# Substitutions in a minibinder directed at an HxlR family regulator

The target is a DNA-binding transcriptional regulator of the HxlR family, from Bacillales.

Target sequence: MSDPNAQYGFNSKIFPCATELAISLLSGRWKMTIIWKLRDGKKRYGELKSSIPGITHKMLAQQLRELEEIGILQRYVYPVVPPKVEYELTALGHGLTPILEQLDQWGEHFRLPERESLLSNR

Starting binder, a helical protein of 76 residues: QSFIHRILEYALEYTDDYDAILDILERIMDEIEDLIEAADEDDDDLKDELDDLYSDFMEWYYYVEYKREEEEAEEQ

The site on the target combines a helical face (Y45, G46, K49, H57 and K58, with R44 in an adjacent loop) with strands bearing R75, V77 and V85 and a loop rich in proline and valine, from Y78 to K84. The binder meets it mainly through helix 3, with additional contacts from helices 1 and 2.

All structures and changes in binding described here are computational predictions, not measurements. Each trial modifies the best design so far, called the parent.

## Trial 1: E59F and Y63R

This pair is far inferior by the score, and no reliable complex is predicted. In the parent, binder E59 forms a salt bridge with target R44, hydrogen bonds to the V85 backbone and lies against P83, K84 and V85. Binder Y63 rests on target P79, V81 and P83. Removing a paired charge and placing a new charge on a nonpolar loop could both be costly.

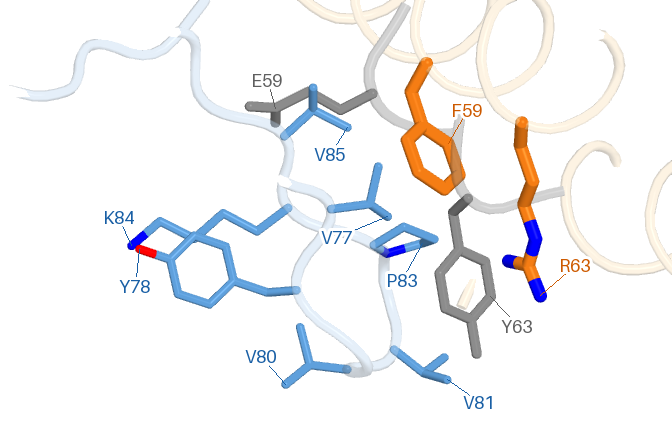
E59F and Y63R near target V81, P83, K84 and V85, with old side chains in gray, new ones in orange and target residues in blue. The close-ups each come from a single predicted structure, whose polar contacts are dashed; the text counts only contacts that most of the models share.

## Trial 2: S55L and Y62F

The variant is inferior to its parent by the score. Binder L55 packs against target Y45, G46 and H57, which serine only grazed. Binder F62 still lies on target R75 and V85, but lacks the hydroxyl for a hydrogen bond to R75. Binder Y54 also leaves target Y45, and Y63 shifts from target P79 to V77. The added packing apparently fails to repay these changes.

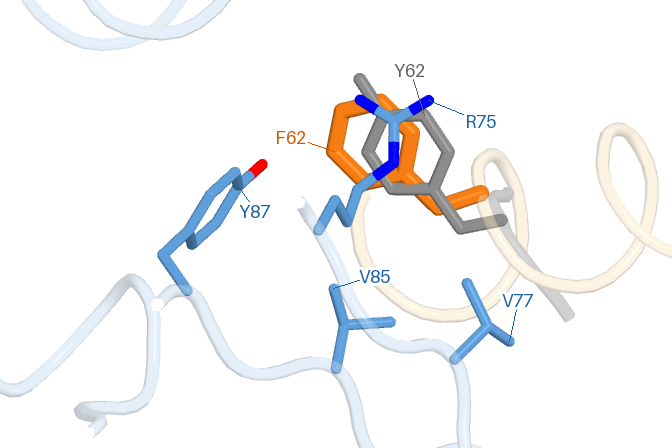
Y62F beside target R75, V77, V85 and Y87.

## Trial 3: D51S, E59A and Y66W

By the score, these substitutions are far inferior, leaving no dependable pose. The parent's D51 pairs with target K49 and hydrogen bonds to H57, while its Y66 covers target V77 and P79. Neither serine nor alanine can form a salt bridge, so the links to K49 and R44 are removed together, although the bulkier tryptophan may also contribute.

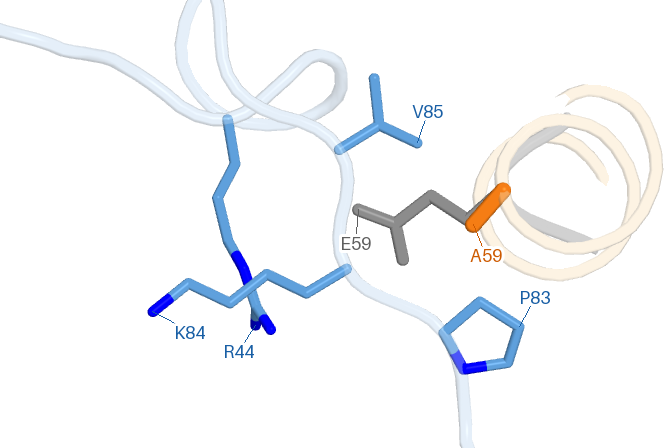
E59A with target R44, P83, K84 and V85.

## Trial 4: D51I and Y66I

The score rates this design inferior. Binder I51 only brushes target K49 and offers no hydrogen bond to H57, while I66 keeps target V77 but loses P79. Helix 2 contacts also shift: binder E33 releases target K58, E37 pairs with it instead, and I36 settles on target H57. Lost polar contacts at position 51 are one possible cause.

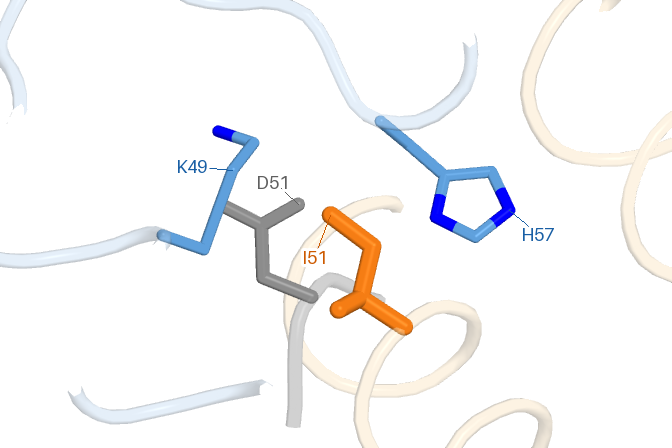
D51I beside target K49 and H57.

## Trial 5: E9D, E33D and D51F

Together these give a design far inferior by the score. Binder D9 still touches target V81. Binder D33 gains a salt bridge with target K58 but gives up its backbone hydrogen bond and the contact with H57. Binder F51 exchanges polar bonds for packing on target Y45, K49 and H57, suggesting that a nonpolar ring is a poor replacement beside these polar groups.

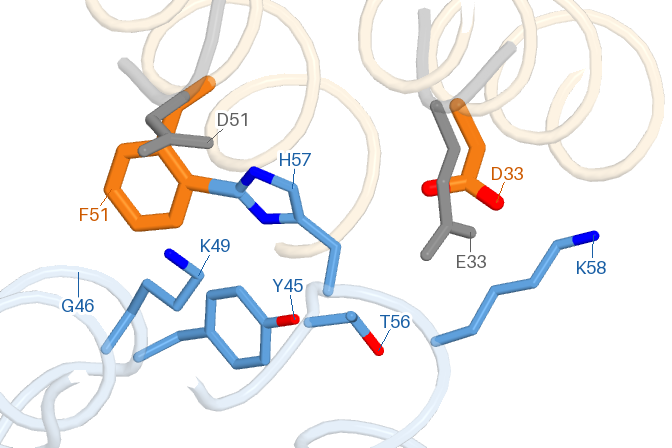
E33D and D51F among target Y45, K49, H57 and K58.

## Trial 6: S55T, M58T and E59M

The result is far inferior by the score, and its placement on the target is uncertain. Methionine at binder position 59 cannot pair with target R44, and threonine at 58 may be too short to reach target Y45 as M58 does. Threonines at 55 and 58 could also weaken the helix, since β-branched residues favor it less.

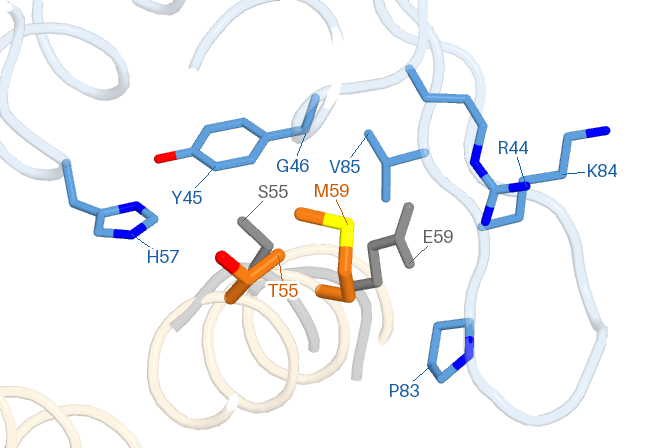
E59M and S55T near target R44, Y45, H57 and P83.

## Trial 7: S55H, W60V and Y66W

This combination proves far inferior by the score and yields no trustworthy pose. The parent's W60 lies across target V81 and P83, a surface that valine would cover less fully. Larger side chains at binder positions 55 and 66 might also crowd the interface, and these effects cannot be separated.

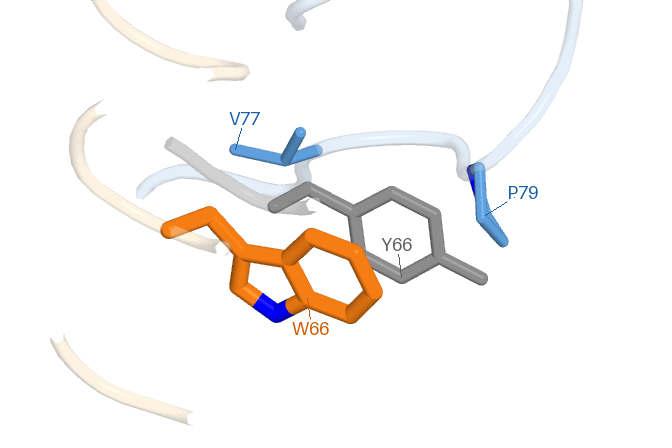
Y66W beside target V77 and P79.

## Trial 8: E33D, D51S and D56S

The variant is about level with the parent by the score and is not carried forward. Binder S51 loses the salt bridge to target K49 but hydrogen bonds to H57 through both side chain and backbone. Binder D33 loses target K58 and barely reaches H57, position 56 has no stable contact before or after, and binder S55 now packs on target Y45. The K49 and K58 contacts thus appear dispensable here, which points to E59A or Y66W in trial 3.

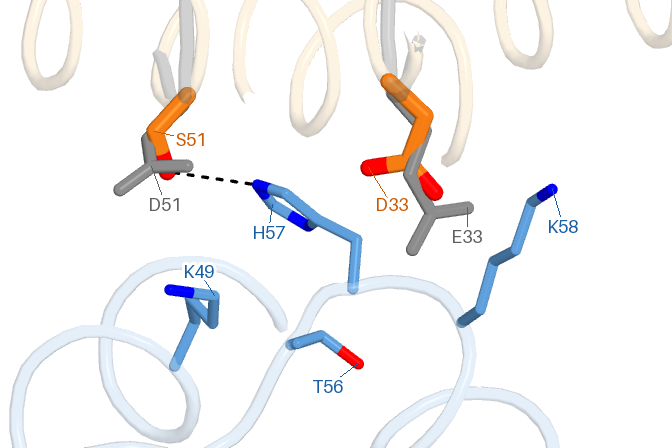
D51S and E33D with target K49, T56, H57 and K58.

## Trial 9: I36T, E59F and Y63T

The score places this variant far below the parent, with no credible binding mode. Binder I36 only skims target H57, so the other substitutions are likelier causes. F59 cannot pair with target R44, and T63 offers the target loop much less surface than tyrosine.

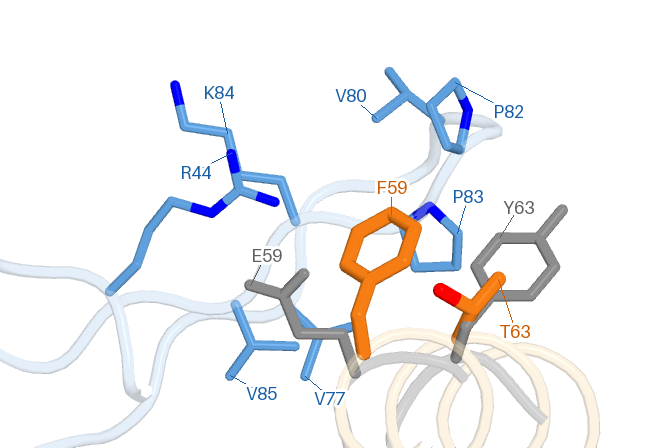
E59F and Y63T, with the variant laid onto the parent's pose, near target R44, V77, P83 and V85.

## Trial 10: E59A and W60Y

These substitutions are far inferior by the score, and the complex cannot be modelled reliably. Binder Y60 remains aromatic, though smaller than the tryptophan that covered target V81 and P83. Alanine removes the carboxylate facing target R44, the more drastic chemical change and plausibly the more damaging.

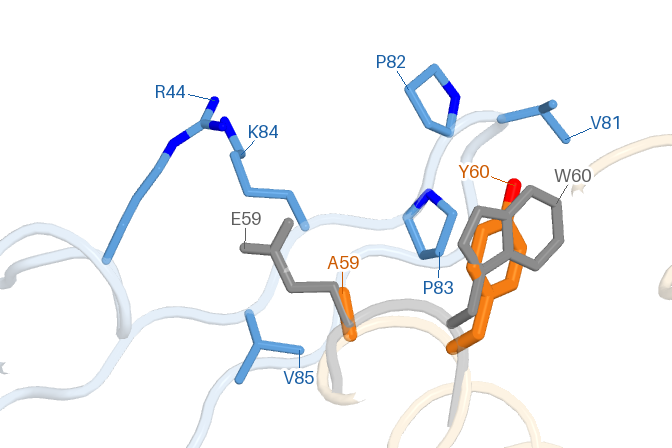
E59A and W60Y near target R44, V81, P83 and V85.

## Trial 11: S55G and Y63K

By the score the pair is far inferior, with no well-defined pose. Lysine replaces the binder ring that rests on target P79, V81 and P83, none of which can offset its charge. Glycine may additionally loosen helix 3.

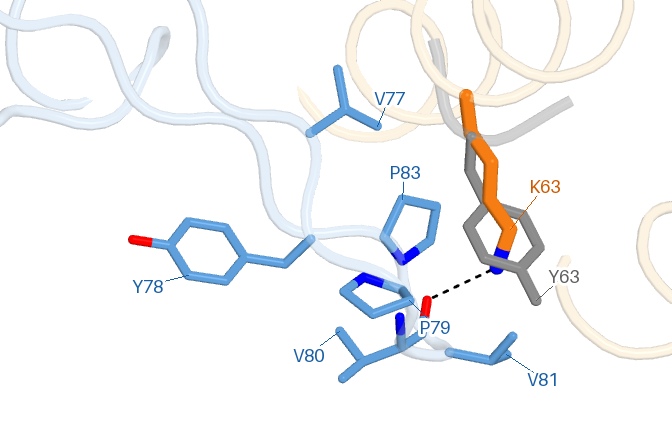
Y63K beside target P79, V81 and P83.

## Trial 12: E59S and Y66F

This design is inferior by the score. Binder S59 retains packing on target P83 alone, losing the R44 salt bridge and the V85 backbone hydrogen bond. Binder F66 makes only glancing contact with target V77 and P79. A pose can therefore survive without the acid at 59, though both substitutions thin the interface.

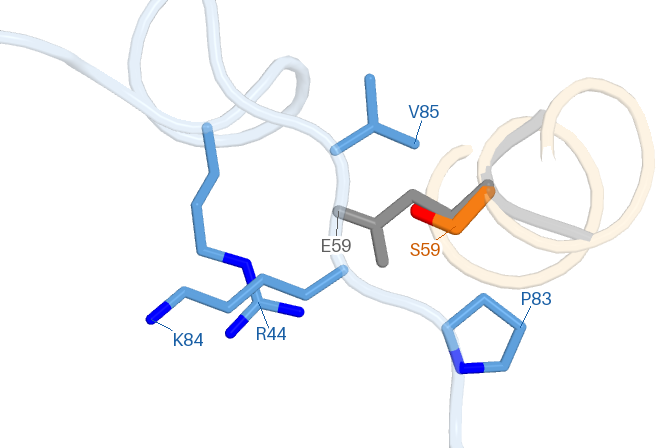
E59S with target R44, P83, K84 and V85.

## Trial 13: S55A and E59D

The variant is superior by the score and becomes the parent. Binder D59 preserves the salt bridge with target R44 and the packing on P83 and V85, while losing the K84 contact and the backbone hydrogen bond. The charge therefore seems to matter more than that bond. Binder A55 lightly touches target Y45 and G46. The contacts do not explain the gain, although alanine may stabilize the helix.

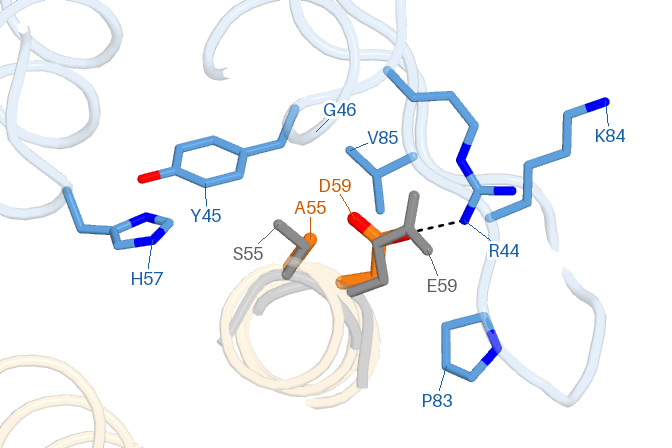
E59D and S55A near target R44, Y45, G46, P83 and V85.

## Trial 14: E33M, D51E and D59N

Against the new parent, this set is far inferior by the score and has no convincing pose. Binder N59 resembles aspartate in shape but lacks the charge that pairs with target R44. That loss is a plausible cause, but M33 also removes the side chain that hydrogen bonds to the target K58 backbone, and E51 lengthens the acid facing target K49 and H57.

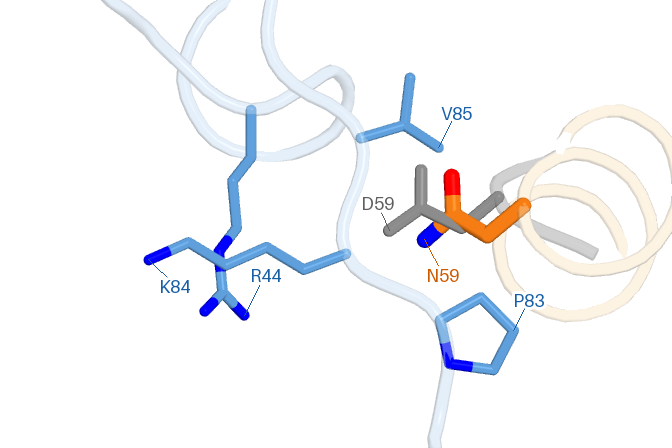
D59N beside target R44, P83, K84 and V85.

## Trial 15: I36L and Y63R

The outcome is far inferior by the score. Binder L36, like isoleucine, scarcely reaches target H57. Binder R63 keeps target P83 but loses P79 and V81, and binder Y66 also leaves P79. Because position 36 changes so little, the loss probably stems from replacing the ring at 63.

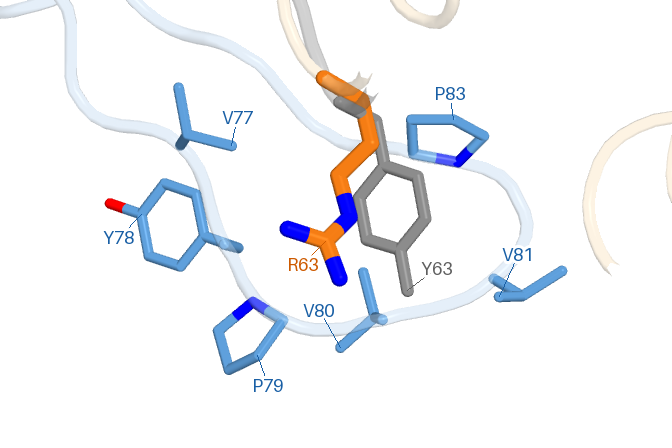
Y63R with target P79, V81 and P83.

## Trial 16: I36W and W60M

The score ranks this pair inferior. Binder W36 gains packing on target T56 and H57, and binder M58 reaches target A61. Binder M60, however, holds only target P83 and loses V81. Coverage of the loop may be worth more than the added contacts on the helical face.

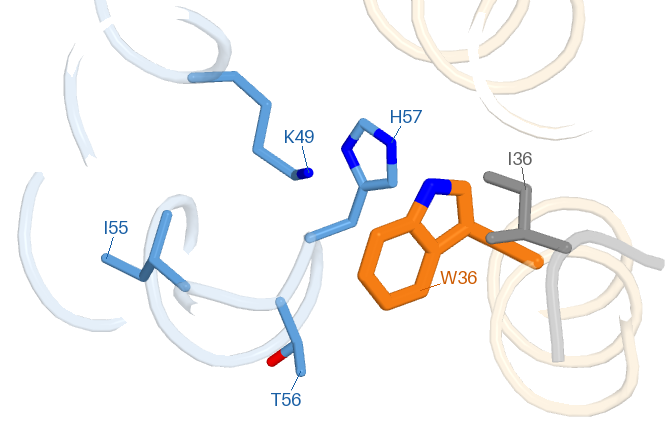
I36W near target K49, I55, T56 and H57.

## Trial 17: Y54F, F57M and E65R

This design is superior by the score and replaces the parent. Binder F54 packs on target Y45 and H57 as tyrosine did, so the hydroxyl appears unnecessary. Binder positions 57 and 65 make no stable target contact before or after. Binder H5 loses target P82, and Y66 loses P79. These contacts do not account for the improvement, and no single substitution can be credited.

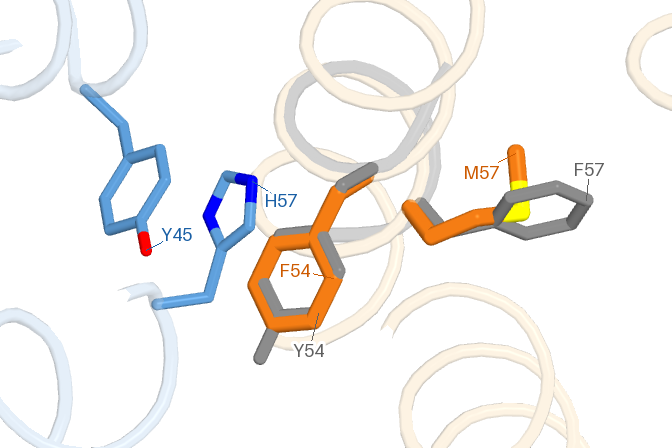
Y54F and F57M with target Y45 and H57.

## The final design

The best design comes from trial 17 and carries Y54F, S55A, F57M, E59D and E65R. It is far superior to the start by the score, and its interface is predicted with confidence.

Final sequence: QSFIHRILEYALEYTDDYDAILDILERIMDEIEDLIEAADEDDDDLKDELDDLFADMMDWYYYVRYKREEEEAEEQ

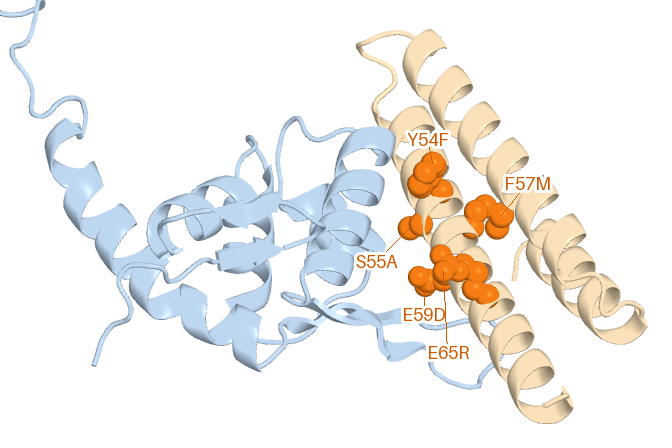
The final complex, with the target in pale blue, the binder in pale orange and side chains that differ from the start as orange spheres.

## What the target asks of a binder

The predictions favor an interface carried by helix 3, with an acid at binder position 59 facing target R44 and aromatic residues over the nonpolar loop and strand. In the final design, binder W60 covers target V81 and P83, Y63 covers V77, V81 and P83, and Y66 rests on V77. Binder Y62 hydrogen bonds to target R75. Every variant that neutralizes position 59 or replaces the ring at 63 is inferior, although each also carries other substitutions.

On the helical face, the predictions favor binder F54 against target Y45 and H57, M58 against Y45, and a small residue such as alanine at 55. Position 51 suits a short polar side chain that hydrogen bonds to target H57, with aspartate retained and serine tolerated in one combination. Binder E33 and E9 complete the interface at target K58 and V81.

The changes to avoid are an uncharged residue at 59, a basic or small residue at 63, a smaller side chain at 60 and a nonpolar one at 51. Extra bulk at 36, 51 or 55 can add modelled contacts, but none of the designs that gain them improves on its parent.